An antibody Fv against a DUF2914 domain-containing protein

The starting design was an antibody Fv of 227 residues, modelled against a DUF2914 domain-containing protein from Bacteria candidate phyla. Its loops sat mainly against the target's strands. All structures and binding outcomes described here were computed, and none was measured.

Target sequence, possibly one domain of the protein: MPAEKINEKIKAGVVFGAAGPVPRWFTWRKKKILVTSVNYKWKSTDGKAVLLHFAVSADSGNYEISFNRDSMEWKLLKSEIL

Starting design: VH: EVQLVESGGGLVQPGGSLRLSCAASGFTFSLGYMHWVRQAPGKGLEWVARIYIDGGSTRYADSVKGRFTISADTSKNTAYLQMNSLRAEDTAVYYCSRGISIFQGPLAVWGQGTLVTVSS VL: DIQMTQSPSSLSASVGDRVTITCRASQDVYNNLAWYQQKPGKAPKLLIYSASTLQSGVPSRFSGSRSGTDFTLTISSLQPEDFATYYCQQYYDELLTFGQGTKVEIK

Co-folded model of the target and the binder:
């Protein structure tokens, strides 16, 4: 169904593995969203900052969240609610 | 069905300009990423540019940065590639492409391509 | 930029042969690696994504594998319709890059 641009700061629960951070859950608008799978990740650059993007699935739909490696900030960028 | 159709190719002199169009149908155009990929005659594939449609974020290959501008018009379900200061090495078939989801991913959908020839 | 080095640049094979094409990334791209098939005058066609997942409608004789930054496309038994040029492509970095291509020709 419809995708939505969001671009909001979030809190994320993260496990750090050999390949870097693996998001396990995040909170958004007072809701805890459990990540059921990390489908893939990719890298972008904003100025000199490196961003890691994660395409994740949850019961409620699909989400793109990002991690800024300089500020250590997580954001929810967009959703595709099911 | 998901479709992309390019148009706007043609013959242009060095230093000239062209605008390519990529008309989309069969999927949600308002979010996601659109790409341009080109292929010079007898050569391999070269990624040119992409746009995150609703956010307006753009990225370019170094070979075209400053000369090409990618844009989108969601009301027309169309992406564009404005090509300025064209050079002979820009001669290629230009494809537009995207994945099947709103996230960046592999290039699952391709148009038929439009030929741009830059020659004196 | 992440450079993708593909080998061989061309090969000749007979129908029924096992064909192997390799692609090496200059840095880790994880499983963000796709393989495309292109026939003359046609747009590329996605064969494999996520290093080893077959795109819908692609015959099972195609397979992909990964070992670190080395990726392999295998055609287990080459068919007449498989003579084409094959490209790998990373989509981990937002600046997408393709390998140089491998032309598979009839022997």
């Amino acid at each position: 169904m419809p995708a939505e641009k969001i671009n909001e700061k979030i809190k994320a629960g993260v496990v750090f593995g050999a390949a870097g951070p693996v998001p396990r859950w995040f909170t958004w608008r007072k809701k805890k969203i459990l990540v059921t799978s990390v489908n893939y990740k990719w890298k972008s650059t904003d100025g000199k900052a490196v961003l890691l993007h994660f395409a994740v699935s949850a019961d409620s739909g699909n989400y793109e969240i990002s991690f800024n490696r300089d500020s250590m900030e997580w954001k929810l960028l967009k959703s595709e609610i099911l | 069905e998901v479709q992309l159709v390019e148009s706007g190719g043609g013959l242009v002199q060095p230093g000239g300009s062209l605008r390519l169009s990529c008309a989309a149908s069969g999927f949600t155009f308002s979010l996601g990423y659109m790409h341009w990929v080109r292929q010079a005659p007898g050569k391999g594939l070269e990624w040119v540019a992409r746009i995150y449609i609703d956010g307006g974020s753009t990225r370019y290959a170094d070979s075209v940065k400053g000369r090409f501008t990618i844009s989108a018009d969601t009301s027309k379900n169309t992406a564009y590639l404005q090509m300025n200061s064209l050079r002979a090495e820009d001669t290629a078939v230009y494809y537009c492409s995207r994945g099947i989801s709103i996230f960046q991913g592999p290039l699952a959908v391709w148009g038929q391509g439009t030929l741009v020839t830059v020659s004196s | 930029d992440i450079q993708m080095t593909q080998s061989p640049s061309s090969l000749s094979a007979s129908v029924g042969d096992r064909v192997t094409i390799t692609c090496r990334a200059s840095q880790d791209v994880y499983n963000n690696l796709a393989w495309y098939q292109q026939k003359p005058g046609k747009a590329p066609k996605l064969l494999i994504y996520s290093a080893s997942t077959l795109q819908s409608g692609v015959p099972s004789r195609f397979s992909g594998s990964r070992s670190g930054t080395d990726f392999t496309l295998t055609i287990s038994s080459l068919q007449p319709e498989d003579f084409a040029t094959y490209y790998c492509q990373q989509y981990y970095d937002e600046l997408l890059t393709f390998g140089q291509g491998t032309k598979v020709e009839i022997k």

Residues are numbered sequentially along each chain, with no antibody numbering scheme. In CDR-L3, light-chain Tyr92 and Glu94 formed backbone-to-backbone hydrogen bonds with target Lys43, while light-chain Asp93 made a salt bridge to it. Light-chain Asn32 bonded to the backbone of target Lys41. In CDR-H3, heavy-chain Phe103 lay against target Trp42, Ala55, Asn62, Tyr63, Glu64 and Lys78, and in CDR-H1, heavy-chain Leu31 rested on target Ala3 and Glu4.

The first variant, heavy-chain p.Gly56Glu + light-chain p.Tyr91Asn + light-chain p.Tyr92Trp, was a better predicted binder than the start and became the running best. Light-chain Trp92 kept the tyrosine's backbone pairing and its packing on target Lys41, Trp42 and Lys43, and it also reached target Leu52. A broad indole ring suits such a surface of lysine stems and hydrophobic side chains. Light-chain Asn91 only grazed the target, and heavy-chain Glu56 in CDR-H2 made no lasting contact. The tryptophan was a plausible contributor, but the replacements were not tested separately.

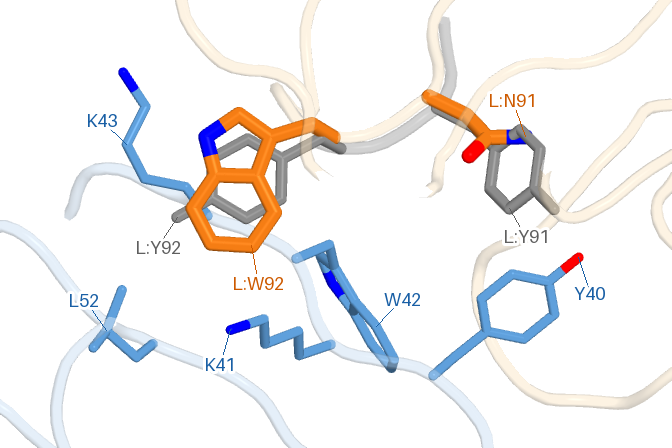
Light-chain p.Tyr92Trp + p.Tyr91Asn beside target Tyr40, Lys41, Trp42, Lys43 and Leu52, with old side chains gray, new ones orange and target residues blue. Here and below, any dashes link polar atoms that lie close in one sampled model; a bond that most other predictions lack is treated as absent in the text.

With heavy-chain p.Pro106Val, predicted affinity decreased, and the running best stood. Valine in this CDR-H3 position leaned on target Tyr40 just as proline had, but heavy-chain Leu31 and Ile102 lost their backbone hydrogen bonds to target Lys78. Proline restricts the backbone, so it may have helped by holding the loop in shape.

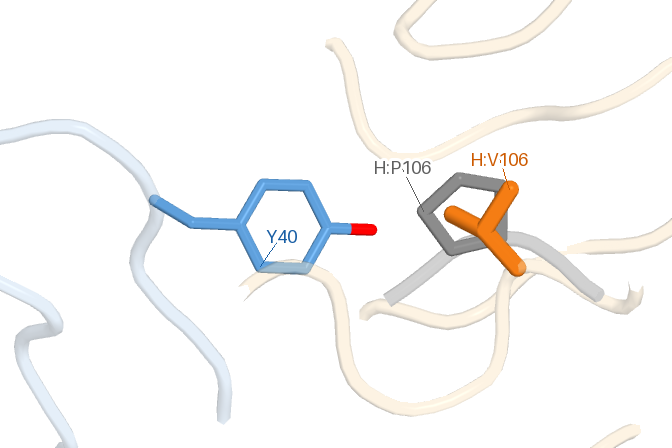
Heavy-chain p.Pro106Val beside target Tyr40.

Light-chain p.Glu94Ser underperformed the running best by a wide margin in silico and was dropped. Serine preserved the backbone pairing with target Lys43 and the packing on target Ser44, but lost the hydrogen bond to the backbone of target Thr45. It also removed a negative charge beside a lysine-bearing strand, which may have mattered more than that bond.

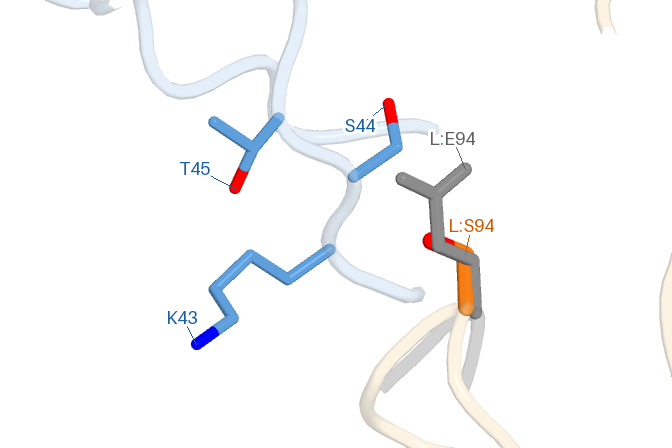
Light-chain p.Glu94Ser with target Lys43, Ser44 and Thr45.

Heavy-chain p.Gly55Ser increased predicted affinity and was carried forward. Like the glycine, this CDR-H2 serine only brushed target Lys5, so direct contact did not explain the gain. Nearby, heavy-chain Asp54 gained a salt bridge to target Lys78, and heavy-chain Tyr52 traded packing on that lysine for a hydrogen bond to target Trp42. The less flexible serine may have settled the loop in a position that served its neighbours.

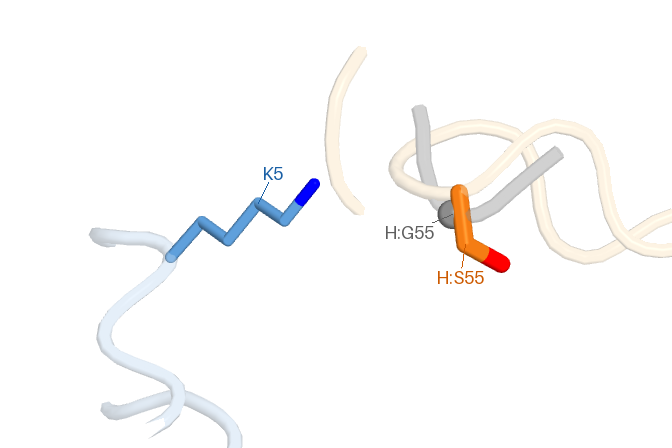
Heavy-chain p.Gly55Ser near target Lys5.

The combination heavy-chain p.Asp54Gln + p.Gln104Ala + p.Gly105Pro was a poorer predicted binder and was not kept. Neutral heavy-chain Gln54 lay against target Lys5, without the aspartate's backbone bond to it or its salt bridge to target Lys78. In CDR-H3, heavy-chain Ala104 gave up the contact with target Trp42, while heavy-chain Pro105 gained packing on target Tyr40 and Trp42. That packing may not have repaid the lost polar contacts, though no single replacement could be blamed.

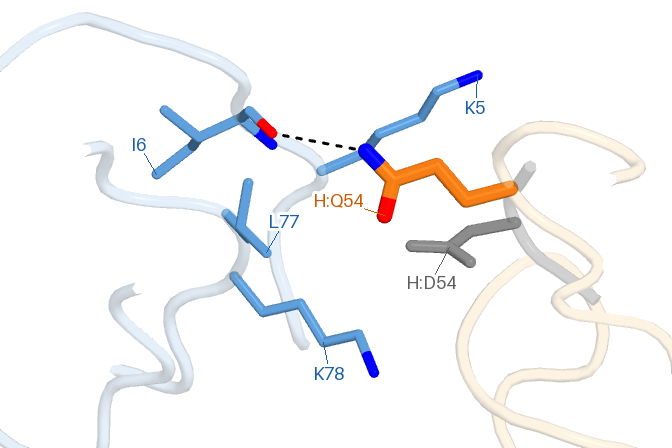
Heavy-chain p.Asp54Gln among target Lys5, Ile6, Leu77 and Lys78.

Predicted affinity fell sharply with heavy-chain p.Phe103Met, leaving the running best unchanged. Methionine still covered target Ala55, Asn62, Tyr63 and Glu64, but no longer reached target Lys78 or Glu80. Both side chains are hydrophobic, so the site probably rewarded the width and rigidity of a flat ring, which a thin, flexible chain cannot supply.

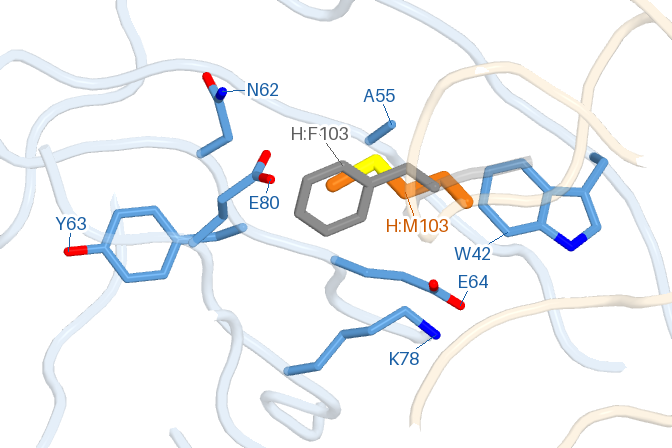
Heavy-chain p.Phe103Met with target Trp42, Ala55, Asn62, Tyr63, Glu64, Lys78 and Glu80.

Heavy-chain p.Phe103Ser + light-chain p.Trp92Gln gave a far poorer predicted binder, which was discarded. The complex could not be modelled with confidence, so no new contacts could be read. Smaller polar side chains had replaced both the ring on the patch around target Tyr63 and the ring beside target Trp42 and Leu52. Losing so much packing surface was a likely cause, although the share of each replacement was unknown.

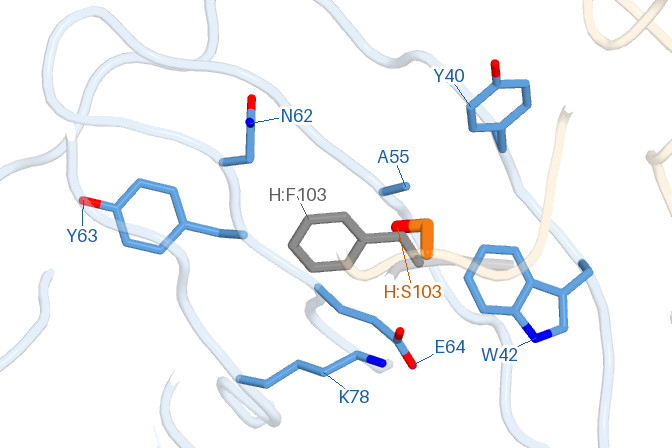
Heavy-chain p.Phe103Ser with target Tyr40, Trp42, Ala55, Asn62, Tyr63, Glu64 and Lys78.

For heavy-chain p.Thr28Lys + heavy-chain p.Leu31Phe + light-chain p.Tyr30Val, predicted affinity decreased greatly, and the variant was set aside. Heavy-chain Leu31 had lain across target Ala3, Glu4 and Lys5 and bonded through its backbone to target Lys78, whereas phenylalanine kept only the alanine contact. In CDR-L1, light-chain Val30 lost the tyrosine's packing on target Ala19, and heavy-chain Lys28 merely skimmed target Pro2. A ring may have been too bulky at the leucine's site and valine too short at the tyrosine's, but their effects could not be separated.

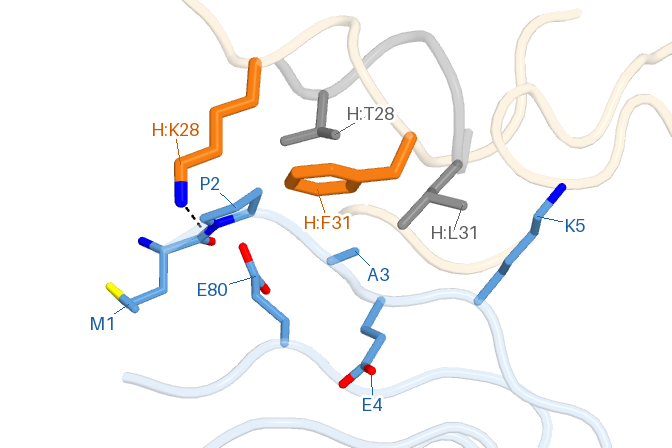
Heavy-chain p.Leu31Phe + p.Thr28Lys beside target Met1 to Lys5 and Glu80.

Light-chain p.Asn32Asp strongly underperformed in silico and was not retained. The asparagine's hydrogen bond to the backbone of target Lys41 disappeared, as did the bond from light-chain Asn91 to target Tyr40. Asparagine can donate a hydrogen bond to a backbone carbonyl, whereas charged aspartate cannot. The position therefore seemed to need a donor, even with a positively charged lysine close by.

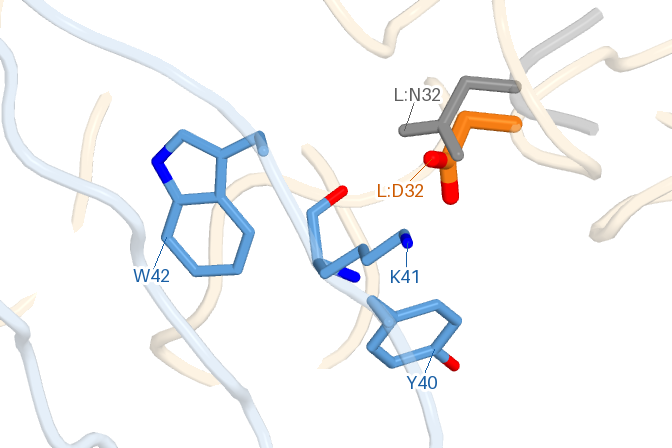
Light-chain p.Asn32Asp with target Tyr40, Lys41 and Trp42.

Heavy-chain p.Leu31Phe + p.Pro106Tyr was a much poorer predicted binder, so the running best held. Heavy-chain Phe31 lost the packing on target Ala3, Glu4 and Lys5 and kept only a faint contact with target Lys78. Heavy-chain Tyr106 scarcely met target Tyr40, on which proline had rested. Both larger side chains made less contact, suggesting a poor fit, though neither was tested alone.

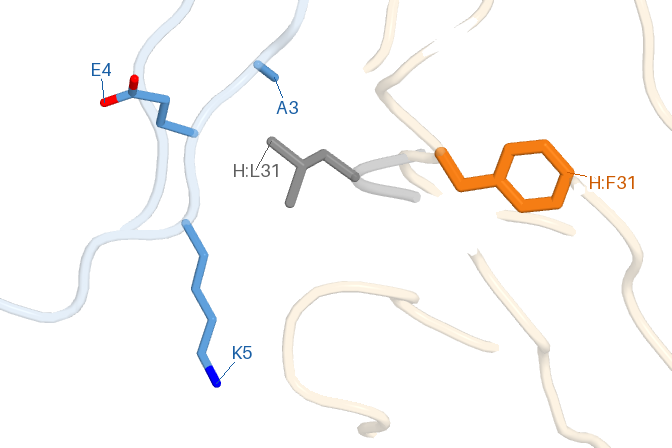
Heavy-chain p.Leu31Phe beside target Ala3, Glu4 and Lys5.

Light-chain p.Glu94Asp outperformed the running best in silico and took its place. Aspartate kept the contacts with target Lys43 and Ser44 but, like serine earlier, lost the bond to target Thr45. That bond was evidently dispensable, which pointed to the negative charge as the feature serine had lacked. The shorter side chain may also have let CDR-H2 adjust: heavy-chain Arg50 took over from Arg59 in bonding to the backbone of target Thr45, and heavy-chain Ser57 gained a hydrogen bond to target Asp46.

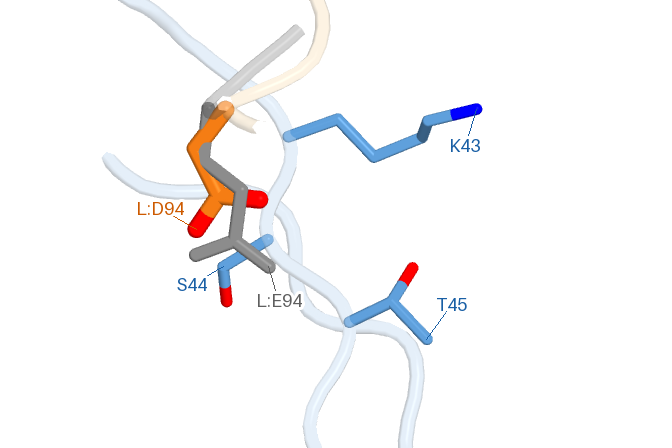
Light-chain p.Glu94Asp with target Lys43, Ser44 and Thr45.

With light-chain p.Asp93Lys came a large decrease in predicted affinity, and the aspartate stayed. It had rested against target Lys43, while the lysine variant yielded no reliable model of the complex. Placing like charges together may have disrupted the pairing of CDR-L3 with this strand.

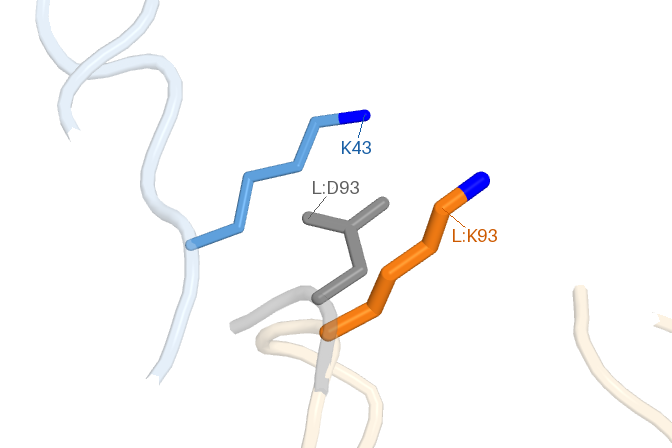
Light-chain p.Asp93Lys beside target Lys43.

Heavy-chain p.Pro106Ala + light-chain p.Asp93Glu + light-chain p.Asp94Trp underperformed severely in silico and was left behind. Its placement on the target was too uncertain for contacts to be assigned. The variant lacked both the proline that had rested on target Tyr40 and the short acid beside target Ser44. Either loss would fit earlier results, and the effect of lengthening light-chain Asp93 remained unknown.

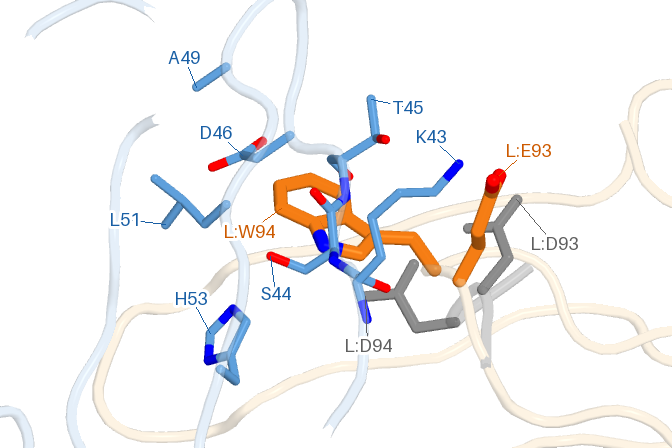
Light-chain p.Asp94Trp + p.Asp93Glu, laid onto the earlier design's pose, near target Lys43 to Asp46, Ala49, Leu51 and His53.

Predicted affinity increased with heavy-chain p.Gln104Leu + light-chain p.Tyr30Phe, which became the running best. Heavy-chain Leu104 packed on target Tyr40, whereas glutamine had lain on target Trp42, and heavy-chain Tyr33 now packed on and hydrogen-bonded to that tryptophan. Light-chain Phe30 kept the contacts with target Ala19 and Lys41, suggesting that the tyrosine hydroxyl was unnecessary. Nonpolar side chains appeared to suit these surfaces, but the gain could be credited only to the pair.

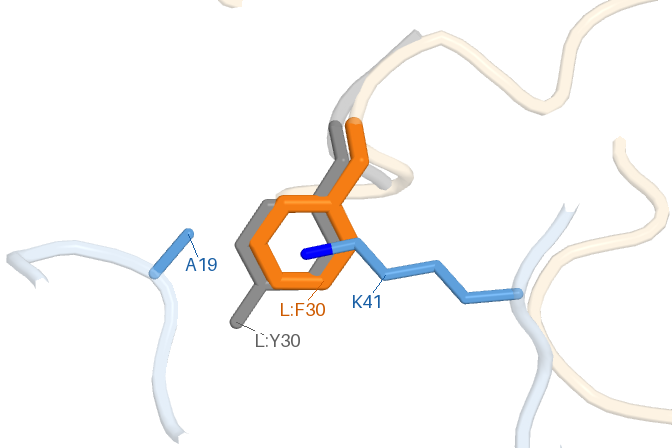
Light-chain p.Tyr30Phe with target Ala19 and Lys41.

Heavy-chain p.Tyr33Phe + heavy-chain p.Asp54Glu + light-chain p.Phe30Asp was a far poorer predicted binder and was not adopted. Without its hydroxyl, heavy-chain Phe33 in CDR-H1 lost the hydrogen bond to target Trp42 and most of the packing. Light-chain Asp30 lost target Ala19 and only grazed target Lys41. Heavy-chain Glu54 preserved the bonds to target Lys5 and Lys78, making the other two replacements the likelier, though unproven, causes.

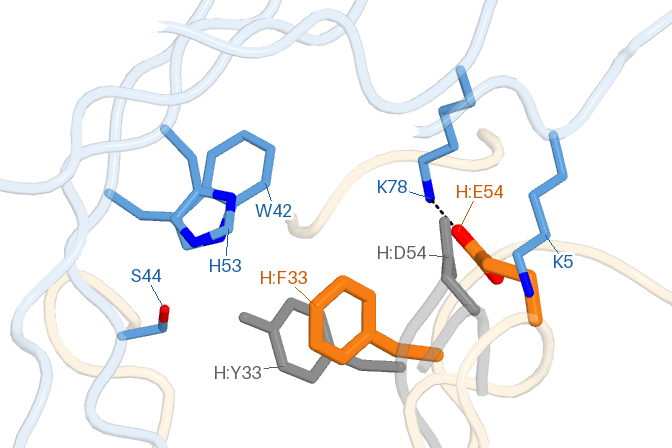
Heavy-chain p.Asp54Glu + p.Tyr33Phe with target Lys5, Trp42, Ser44, His53 and Lys78.

The best design overall carried heavy-chain p.Gly55Ser + p.Gly56Glu + p.Gln104Leu and light-chain p.Tyr30Phe + p.Tyr91Asn + p.Tyr92Trp + p.Glu94Asp. It was a far better predicted binder than the start, and its interface was modelled with confidence.

Final design: VH: EVQLVESGGGLVQPGGSLRLSCAASGFTFSLGYMHWVRQAPGKGLEWVARIYIDSESTRYADSVKGRFTISADTSKNTAYLQMNSLRAEDTAVYYCSRGISIFLGPLAVWGQGTLVTVSS VL: DIQMTQSPSSLSASVGDRVTITCRASQDVFNNLAWYQQKPGKAPKLLIYSASTLQSGVPSRFSGSRSGTDFTLTISSLQPEDFATYYCQQNWDDLLTFGQGTKVEIK

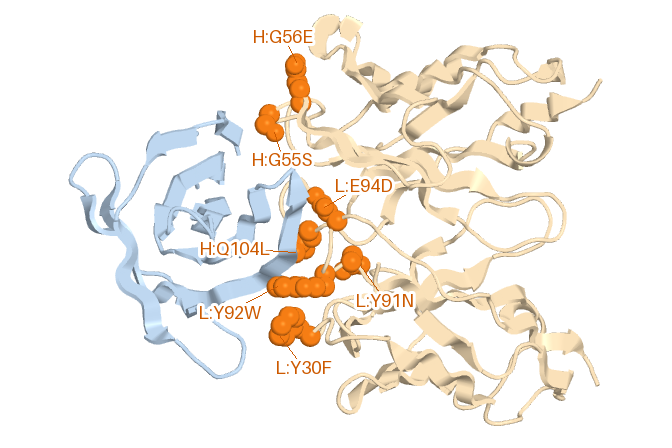
The whole final complex, with the target pale blue, the binder pale orange and side chains that differ from the start as orange spheres.

Against this target, the predictions favored backbone pairing with target Lys43 and aspartates at light-chain positions 93 and 94. They favored a hydrogen-bond donor at light-chain 32 for the backbone of target Lys41, and a phenylalanine ring at heavy-chain 103 for the patch around target Tyr63. Heavy-chain Pro106 and Ser55 were preferred, perhaps for loop shape. With less certainty, because these positions changed only in combinations, the predictions favored aromatic rings at light-chain 30 and 92, leucines at heavy-chain 31 and 104, heavy-chain Tyr33 facing target Trp42, and an acid at heavy-chain 54 facing target Lys78. They disfavored a positive charge next to target Lys43, an acid in place of the light-chain 32 donor, thinner or smaller substitutes for the packing rings, and added bulk at heavy-chain 31 and 106.